The target is a DUF4258 domain-containing protein from Planctomycetota, with the sequence: MQLFQKLKTLVFEERYVIGQHASERLEERGMMEWQAVVGLANGVLLKERLDAQPNPIIEVSQILEDGTRVKAVWSYLGNSGFAKLVTVHYFDEE

The starting antibody Fv, numbered sequentially along its heavy (H:) and light (L:) chains, is: VH: QVQLVQSGAEVKKPGASVKLSCKASGFPFKDLRMSWVRQAPGQGLEWMGEIRHYLGSTNYAQKFQGRVTITADTSTSTAYMELSSLRSEDTAVYYCARNGRQKLHEGGGYMPGGFGSWGQGTLVTVSS VL: DIQMTQSPSSLSASVGDKVTITCHASQGIGNLLAWYQQKPGKAPKPLIYAASYLQSGVPSRFSGGGSGADYTLTISSLQPEDFATYYCQQYFKKPRTFGQGTKVEIK

Co-folded model of the target and the binder:
């Protein structure tokens, strides 16, 4: 199973966590958790890094309703079987 | 503090339909997600289905597929459940319930929780 | 669908007793298990989430444990207000499913 499809399935089943760093970034940007979930479900896969440490990751992008472009990093926690939202960024910050 | 307030008791005849409401407060209106759970007299709890409005999705237990419709109106923060082709076996208390996100104690962030908020229940009686 | 089986179906106990209720899932559920207390005529009250985490406002005499497919709810010293029916529920997979309930009665 491709990592992207695995993470979409986990988020559908609601088997995901919001990491501390991601929670802080969401608050700073006035974003809600559900927007990150929509971004994984309906967004565009930018990158899949199966060899990332400590866990494999994907990067997805979405355009919010106000036109803002955001990127999210999701990981697969192999030991627990959860998806994890690791962080979110505005594209301008890169 | 999430609060869920349900519509009042209903008495129906077999073959009719019932539409129940659950008005919610204490969360952002676009994060409207709700499950419906029923309990027949003297019996256990049975999950019927859910709506996750932010995804435009519903999921129903196979037992109710084709008879149940769950909808939401975000302008009033209200979820609805309609059950059609009622039978005497559908006599039950119907609850709306919302799963929570729980703050992690040690690491911060959030994890999935069970049904942290429940409505008061609505009795539906189906009799001839 | 994941079948949840509680044991025992009922029990009688005295105030001050330690009570243990078990819940078996038909497959592993990754600690995504909740416990609820229900009194007659009332909605279920959440007690435990994620197998072992106490819901806010729940007395510390309640605790949860287990992993994989096998879980427990323990009441360390039963109080008069604890006589109720207890349900486990998995939220690992949809459809969500509940155990059949365990009625705790006064002896």
């Amino acid at each position: 199973m491709q990592l992207f499809q695995k993470l979409k399935t986990l988020v559908f089943e609601e088997r995901y966590v919001i990491g501390q760093h991601a929670s802080e970034r969401l608050e700073e940007r006035g974003m809600m958790e559900w927007q990150a979930v929509v971004g994984l479900a309906n967004g565009v896969l930018l990158k899949e890094r199966l060899d990332a440490q400590p866990n494999p990751i994907i990067e997805v992008s979405q355009i919010l309703e106000d036109g803002t472009r955001v990127k999210a990093v999701w990981s697969y926690l192999g030991n627990s079987g959860f998806a994890k939202l690791v962080t979110v960024h505005y594209f301008d910050e890169e | 503090q999430v609060q869920l307030v349900q519509s009042g008791a209903e008495v129906k005849k077999p073959g009719a339909s019932v539409k129940l409401s659950c008005k919610a407060s204490g969360f952002p209106f676009k994060d409207l997600r709700m499950s419906w759970v029923r309990q027949a007299p003297g019996q256990g709890l049975e999950w019927m289905g859910e709506i996750r409005h932010y995804l435009g999705s519903t999921n129903y237990a196979q037992k109710f597929q084709g008879r149940v419709t769950i909808t939401a109106d975000t302008s009033t923060s209200t979820a609805y459940m309609e059950l059609s082709s009622l039978r005497s076996e559908d006599t039950a208390v119907y609850y709306c319930a919302r799963n929570g996100r729980q703050k992690l104690h040690e690491g911060g962030g959030y994890m999935p929780g069970g049904f942290g908020s429940w409505g008061q229940g609505t009795l539906v009686t189906v009799s001839s | 669908d994941i079948q949840m089986t509680q044991s025992p179906s009922s029990l009688s106990a005295s105030v001050g007793d330690k009570v243990t209720i078990t819940c078996h899932a038909s497959q592993g559920i990754g600690n995504l298990l909740a416990w609820y207390q229900q009194k007659p005529g009332k909605a279920p009250k959440p007690l435990i989430y994620a197998a072992s985490y106490l819901q806010s406002g729940v007395p510390s005499r309640f605790s949860g444990g287990g992993s994989g497919a096998d879980y427990t709810l323990t009441i360390s010293s039963l109080q008069p207000e604890d006589f109720a029916t207890y349900y486990c529920q998995q939220y690992f997979k949809k459809p969500r499913t509940f155990g059949q309930g365990t009625k705790v009665e006064i002896k």

None of these binders has been made or assayed, so every structure and outcome is a computed prediction.

The first candidate puts tyrosine in place of H:Glu50, which lies near the like-charged Glu14 of the target (whose residues carry no prefix). Carrying this mutation, the binder is predicted to attach far less firmly. The tyrosine only grazes Glu14, and although H:Arg52 gains a salt bridge there, H:Asn99 loses its hydrogen bond. The bulky ring may disturb a polar network that matters more than the apparent repulsion.

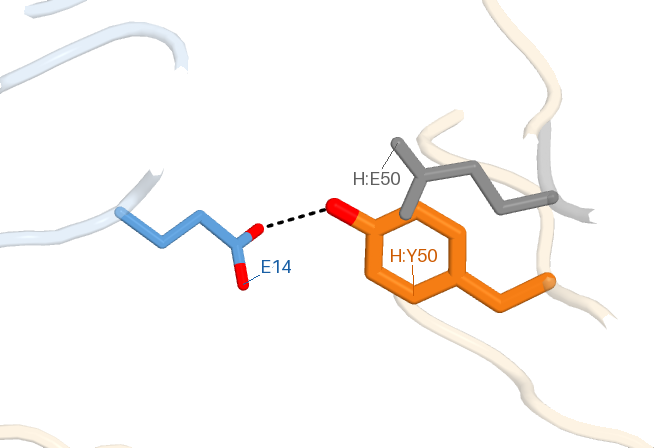
Tyrosine (orange) in place of H:Glu50 (gray), with the target's Glu14 (blue). Throughout, dashed lines are the polar contacts of just the one model drawn; the description keeps to bonds found in a majority of the models.

The next candidate combines asparagine in place of both H:Arg52 and H:Gly109 with histidine in place of L:Arg96. The arginines contact Glu14 and hydrogen-bond to the backbones of Phe12 and Glu13, respectively, while the glycine skims Ile18 to Gln20 and Ser23. The modeled complex suggests looser binding than the baseline, the best design so far. H:Asn109 meets Val17, but H:Asn52 scarcely reaches Glu14 and L:His96 makes no lasting contact. Losing the long, cationic side chains is the likely cost.

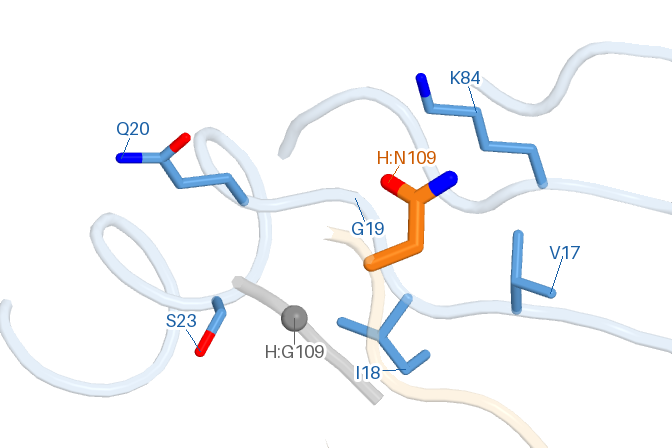
Asparagine in place of H:Gly109, with target residues Val17 to Gln20, Ser23 and Lys84.

In CDR-H3, the third heavy-chain binding loop, phenylalanine goes in place of H:Lys103, which has no stable target contact, and tyrosine in place of the lightly engaged H:Gly109. In silico, affinity improves, and this candidate becomes the baseline. H:Phe103 rests against Gln20 and H:Tyr109 against Val17, while H:Gly108 gains a main-chain hydrogen bond with Gln20. The loop probably buries more surface, though neither mutation can be credited alone.

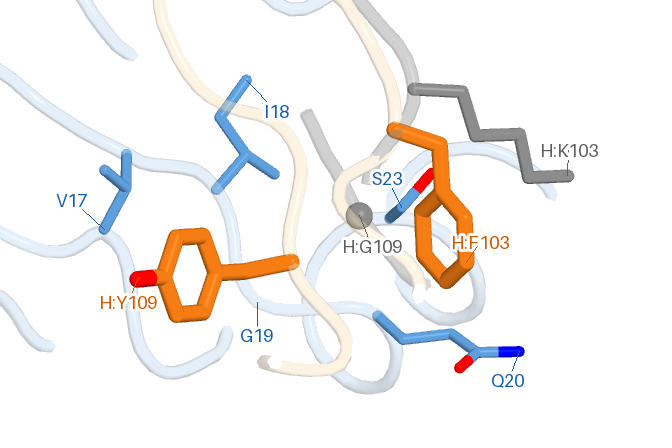
Phenylalanine in place of H:Lys103 and tyrosine in place of H:Gly109, with target residues Val17 to Gln20 and Ser23.

Arginine is next tried in place of H:Asn99, a CDR-H3 residue hydrogen-bonded to Glu14. Grafting it onto the baseline loosens the predicted grip. Both the new arginine and H:Arg33 form salt bridges with Glu14, while L:Lys94 loses its packing against Glu13. Another large cation may crowd a site already ringed by them.

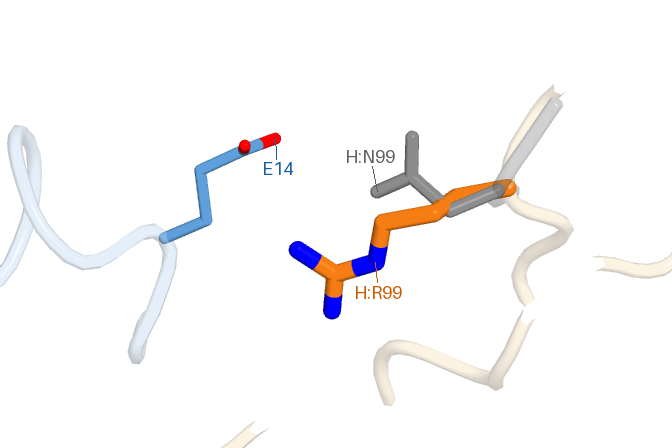
Arginine in place of H:Asn99, with the target's Glu14.

Another candidate has leucine in place of H:Tyr54, which lies against Trp34 and Val37 from CDR-H2, and arginine in place of L:Lys93, which brushes Glu13 and Arg15 from CDR-L3. With this pair, the binder is expected to attach less firmly. The arginine stays peripheral, while the leucine keeps only Trp34, from which H:Lys30 and H:Asp31 withdraw. Poorer coverage of this hydrophobic helix face is a plausible cause.

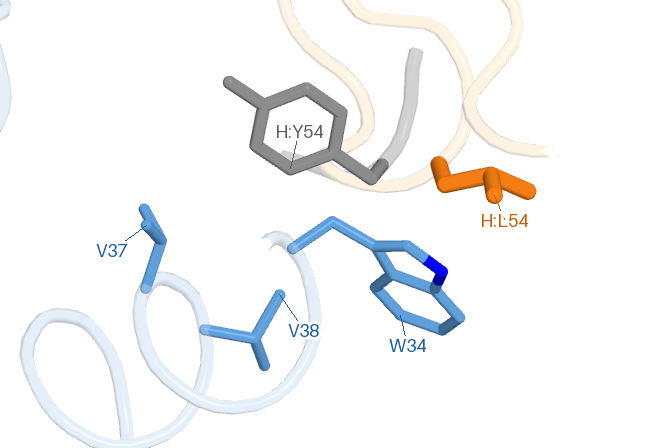
Leucine in place of H:Tyr54, with the target's Trp34, Val37 and Val38.

Leucine in place of H:Tyr54 recurs, now with tyrosine in place of H:Arg52 and leucine in place of H:Met111. The arginine lies against Glu14 and hydrogen-bonds to the backbone of Val11 and Phe12, while the methionine grazes Val17 and Phe82. The modeled complex suggests much looser binding. H:Tyr52 loses the backbone bonds, H:Leu111 remains marginal, and both H:Leu54 and H:Leu55 lack close contact with Val37. CDR-H2 seems to lose polar anchoring and hydrophobic coverage together.

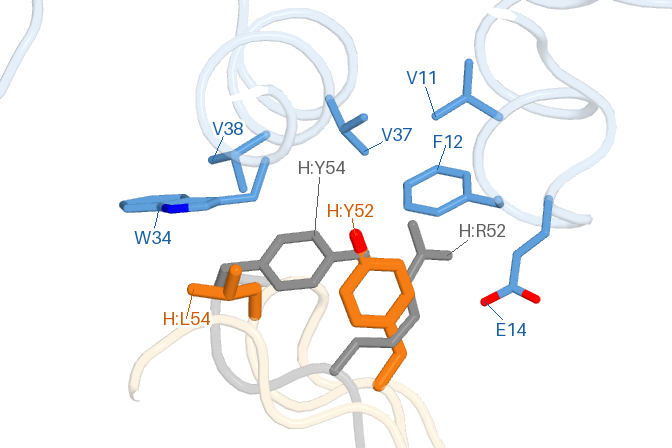
Tyrosine in place of H:Arg52 and leucine in place of H:Tyr54, with target residues including Phe12, Glu14, Trp34 and Val37.

In CDR-L3, tyrosine goes in place of L:Phe92, which leans on Arg15 and hydrogen-bonds to it through the binder's backbone. In silico, affinity is on par with the baseline, which is retained. Tyrosine preserves both interactions, so its added hydroxyl appears to matter little.

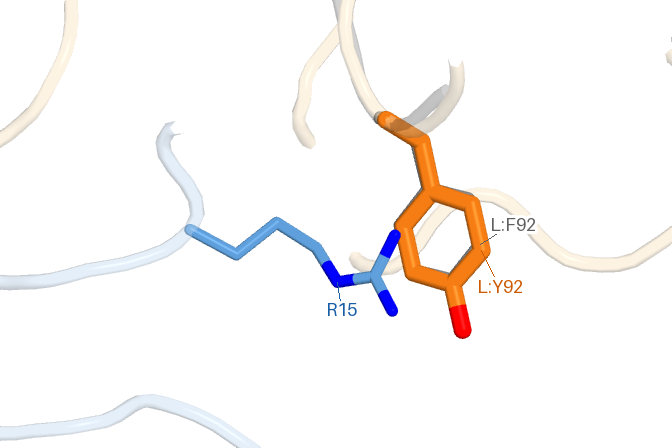
Tyrosine in place of L:Phe92, with the target's Arg15.

Phenylalanine in place of H:Leu55, which sits against Val37 and Val38, is then paired with arginine in place of the peripheral L:Lys93. Adding both to the baseline loosens its computed grip. The phenylalanine still covers the valines, but H:Tyr54 leaves Val37 and L:Lys94 loses packing against Phe12 and Glu13. New salt bridges to Glu14 do not compensate. The larger ring may displace its neighbor, although the light-chain mutation could also contribute.

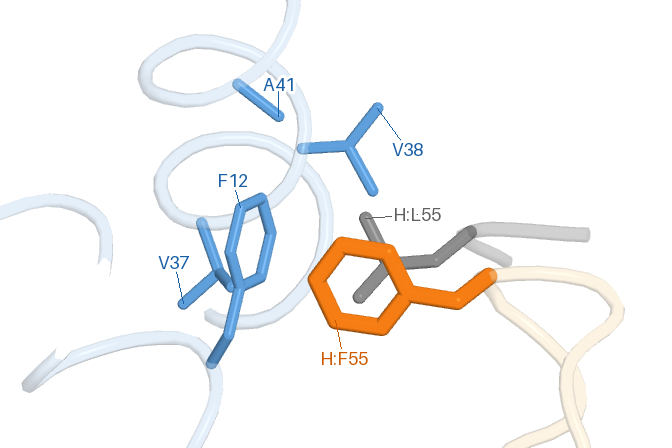
Phenylalanine in place of H:Leu55, with the target's Phe12, Val37, Val38 and Ala41.

The following candidate has arginine in place of L:Lys94, which contacts and hydrogen-bonds to Phe12 and Glu13 and forms a salt bridge with Glu14. Carrying it, the binder is predicted to attach more firmly, and the mutation joins the baseline. The arginine pairs with both Glu13 and Glu14 and hydrogen-bonds to the Glu13 backbone, while H:Leu55 picks up Phe12. Because the charge is unchanged, the benefit probably comes from the broad guanidinium group spanning adjacent acids.

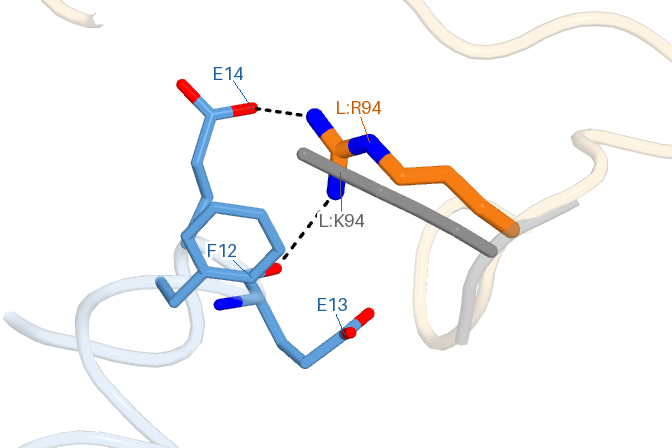
Arginine in place of L:Lys94, with the target's Phe12, Glu13 and Glu14.

Beside it, serine goes in place of L:Lys93, which only skirts Glu13 and Arg15. The modeled complex suggests essentially unchanged binding, and the baseline stands. Serine makes the same glancing contacts, implying that the lysine's charge contributes little.

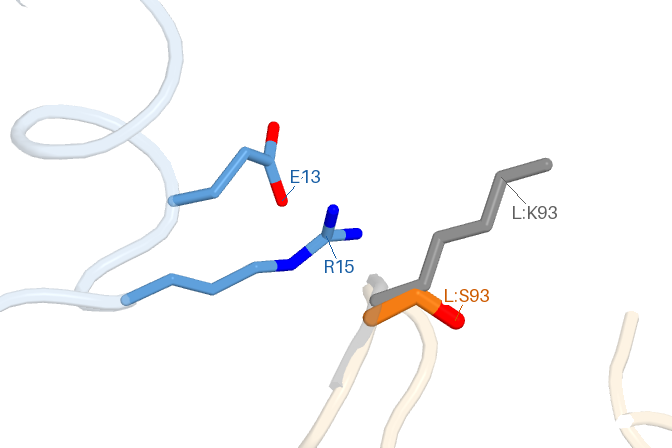
Serine in place of L:Lys93, with the target's Glu13 and Arg15.

Arginine in place of H:Asn99 returns on the current baseline, where the asparagine hardly reaches Glu14. In silico, affinity declines. The salt bridge with Glu14 forms again, but L:Arg94 loses its bond to the Glu13 backbone and H:Asp31 leaves Trp34. In both backgrounds, the added ion pair seems to come at the expense of fit elsewhere.

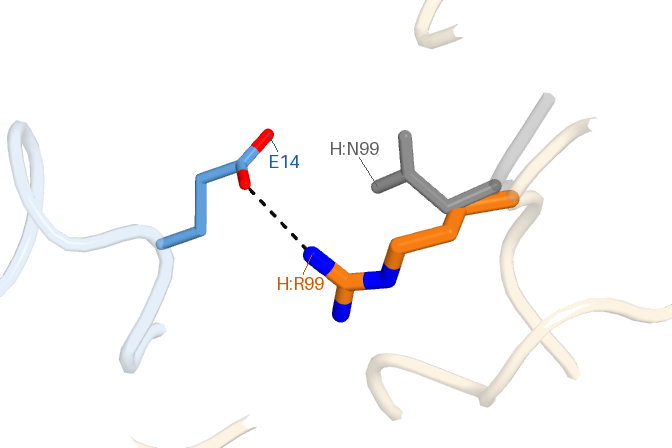
Arginine in place of H:Asn99, shown beside the target's Glu14.

The next candidate alters CDR-H1 and CDR-L1, with tryptophan in place of H:Pro28, serine in place of L:Gly30 and isoleucine in place of L:Leu32. The proline contacts the target's Met32, the glycine brushes Phe82, and the leucine lies against Arg15 and Phe82. Grafting these onto the baseline weakens its predicted grip. Neither tryptophan nor serine finds a stable partner, and isoleucine keeps only Phe82. Lost packing probably explains the decline, though it cannot be assigned to one mutation.

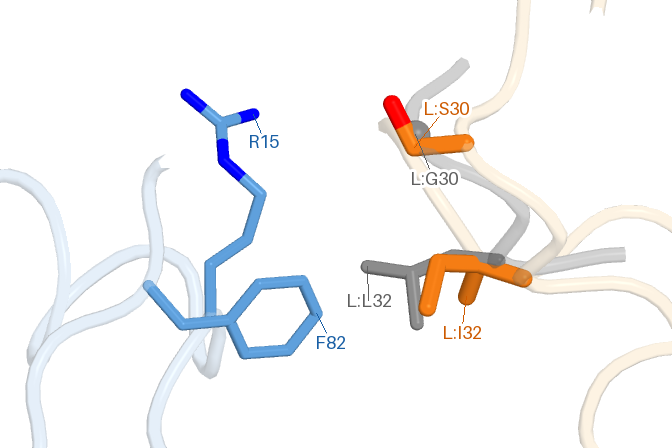
Isoleucine in place of L:Leu32 and serine in place of L:Gly30, with the target's Arg15 and Phe82.

Tyrosine then goes in place of L:Arg96, which forms a salt bridge from CDR-L3 to Glu14. With this mutation, the binder is expected to attach far less firmly. The tyrosine makes only slight contact with Glu14, and L:Arg94 loses its salt bridge with Glu13. Together with the earlier histidine, this suggests that the arginine both complements Glu14 and steadies its loop.

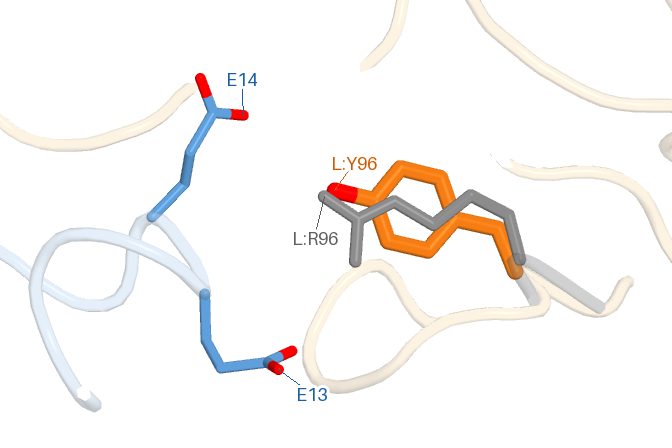
Tyrosine in place of L:Arg96, with the target's Glu13 and Glu14.

Another candidate combines phenylalanine in place of L:Leu32 with valine in place of L:Phe92. Both original residues contact Arg15, and the leucine also meets Phe82. The modeled complex suggests much weaker binding. L:Phe32 retains those contacts, but L:Val92 largely releases Arg15, hydrogen bond included, and the salt bridge between L:Arg94 and Glu13 disappears. The valine is the likelier cause, although it is not tested alone.

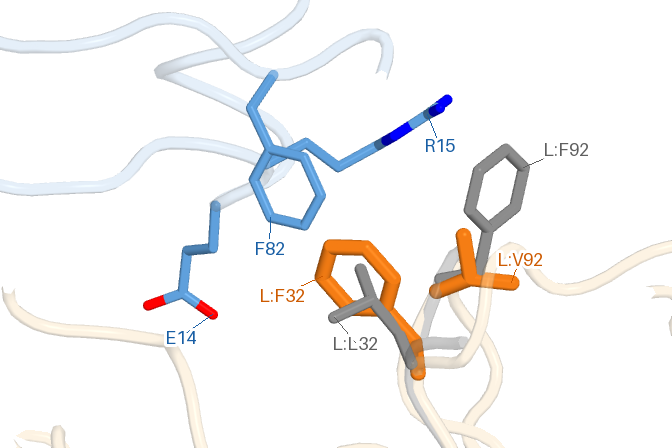
Phenylalanine in place of L:Leu32 and valine in place of L:Phe92, with the target's Glu14, Arg15 and Phe82.

The heavy chain next receives glutamate in place of H:Lys30, leucine in place of H:Arg101 and asparagine in place of H:Tyr109. The lysine rests on Trp34 and the tyrosine on Val17, while the arginine hydrogen-bonds to Tyr16, contacts Ile18 and pairs with Glu33. In silico, affinity improves, and all three mutations enter the baseline. H:Glu30 keeps Trp34, H:Leu101 merely lies against Glu33, and H:Asn109 holds Val17 while adding a hydrogen bond to the Gln20 backbone. That bond may help, as may fuller coverage of Val37 and Val38 by CDR-H2. The contacts do not readily explain why the arginine is dispensable, and no single mutation can take the credit.

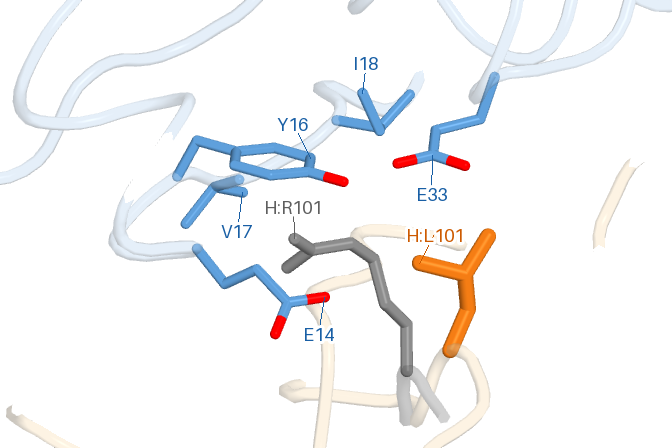
Leucine in place of H:Arg101, with the target's Glu14, Tyr16, Val17, Ile18 and Glu33.

A further candidate has aspartate in place of H:Asn99, histidine in place of H:Pro112 and asparagine in place of L:Leu32. In the baseline, H:Asn99 hydrogen-bonds to Glu14, the proline sits against Glu14 and Tyr16, and the leucine meets Phe82. Introducing these mutations loosens the computed grip. The histidine hydrogen-bonds to Tyr16 and Glu33, but the aspartate brings negative charge beside Glu14 and L:Asn32 only skims Phe82. Repulsion and lost hydrophobic contact plausibly outweigh the new bonds.

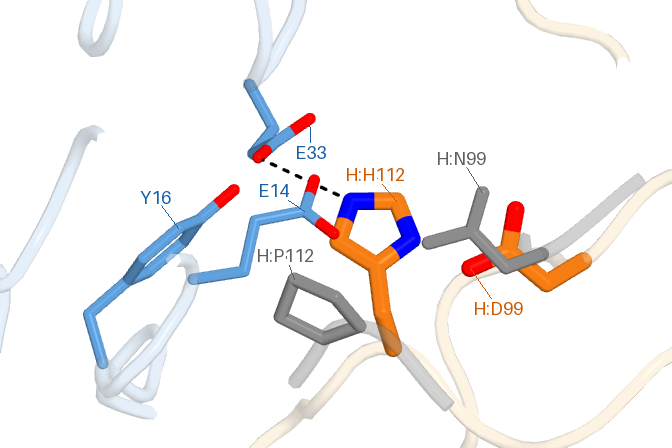
Histidine in place of H:Pro112 and aspartate in place of H:Asn99, with the target's Glu14, Tyr16 and Glu33.

Leucine is tried in place of L:Phe92, which engages Arg15 through packing and a backbone hydrogen bond. Carrying it, the binder is predicted to attach far less firmly. Leucine still touches Arg15, but the hydrogen bond is lost, as is the salt bridge from L:Arg94 to Glu13. Since tyrosine is tolerated and the valine candidate shows the same losses, an aromatic ring probably holds CDR-L3 in position.

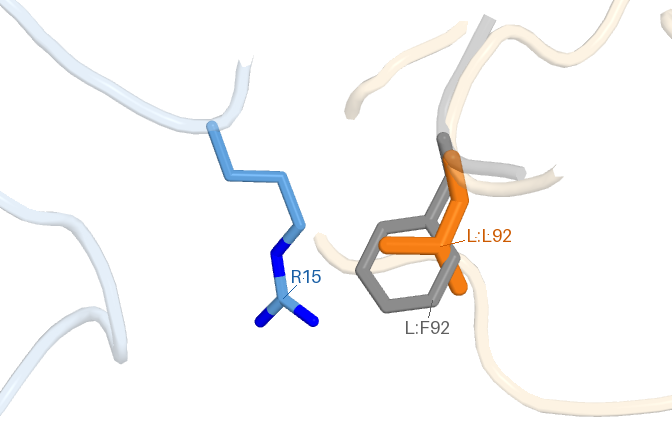
Leucine in place of L:Phe92, with the target's Arg15.

The best design overall has glutamate in place of H:Lys30, leucine in place of H:Arg101, phenylalanine in place of H:Lys103, asparagine in place of H:Gly109 and arginine in place of L:Lys94. It is predicted to bind far better than the starting antibody, through a confidently modeled interface.

Its sequence is: VH: QVQLVQSGAEVKKPGASVKLSCKASGFPFEDLRMSWVRQAPGQGLEWMGEIRHYLGSTNYAQKFQGRVTITADTSTSTAYMELSSLRSEDTAVYYCARNGLQFLHEGGNYMPGGFGSWGQGTLVTVSS VL: DIQMTQSPSSLSASVGDKVTITCHASQGIGNLLAWYQQKPGKAPKPLIYAASYLQSGVPSRFSGGGSGADYTLTISSLQPEDFATYYCQQYFKRPRTFGQGTKVEIK

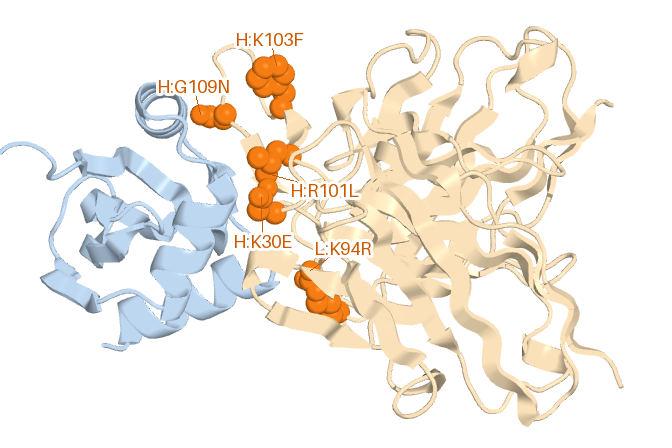
The final complex, with the target pale blue, the binder pale orange and side chains that differ from the start as orange spheres.

The predictions favor a binder that meets the target's acidic Glu13 and Glu14 with precisely placed arginines. L:Arg94 and L:Arg96 have the clearest support, while H:Arg33 also pairs with Glu14 and Glu33, and H:Arg52 holds the Phe12 backbone. More positive charge is not automatically better, since small, neutral H:Asn99 outperforms arginine. Against Arg15, the models prefer phenylalanine or tyrosine at L:92, whereas neighboring L:93 accepts serine as readily as lysine.

Around this charged center, the favored designs cover Phe12, Trp34, Val37 and Val38 with H:Tyr54 and H:Leu55, and Phe82 with the hydrophobic L:Leu32 and H:Met111. CDR-H3 lies over Val17 and hydrogen-bonds to the target's backbone through H:Asn109 and H:Tyr110. The predictions argue most strongly against an aliphatic residue at L:92 and against tyrosine at H:50 or L:96. More tentatively, because those mutations come in combinations, they disfavor replacing H:Arg52, shrinking H:Tyr54, enlarging H:Leu55 or placing an acid at H:99.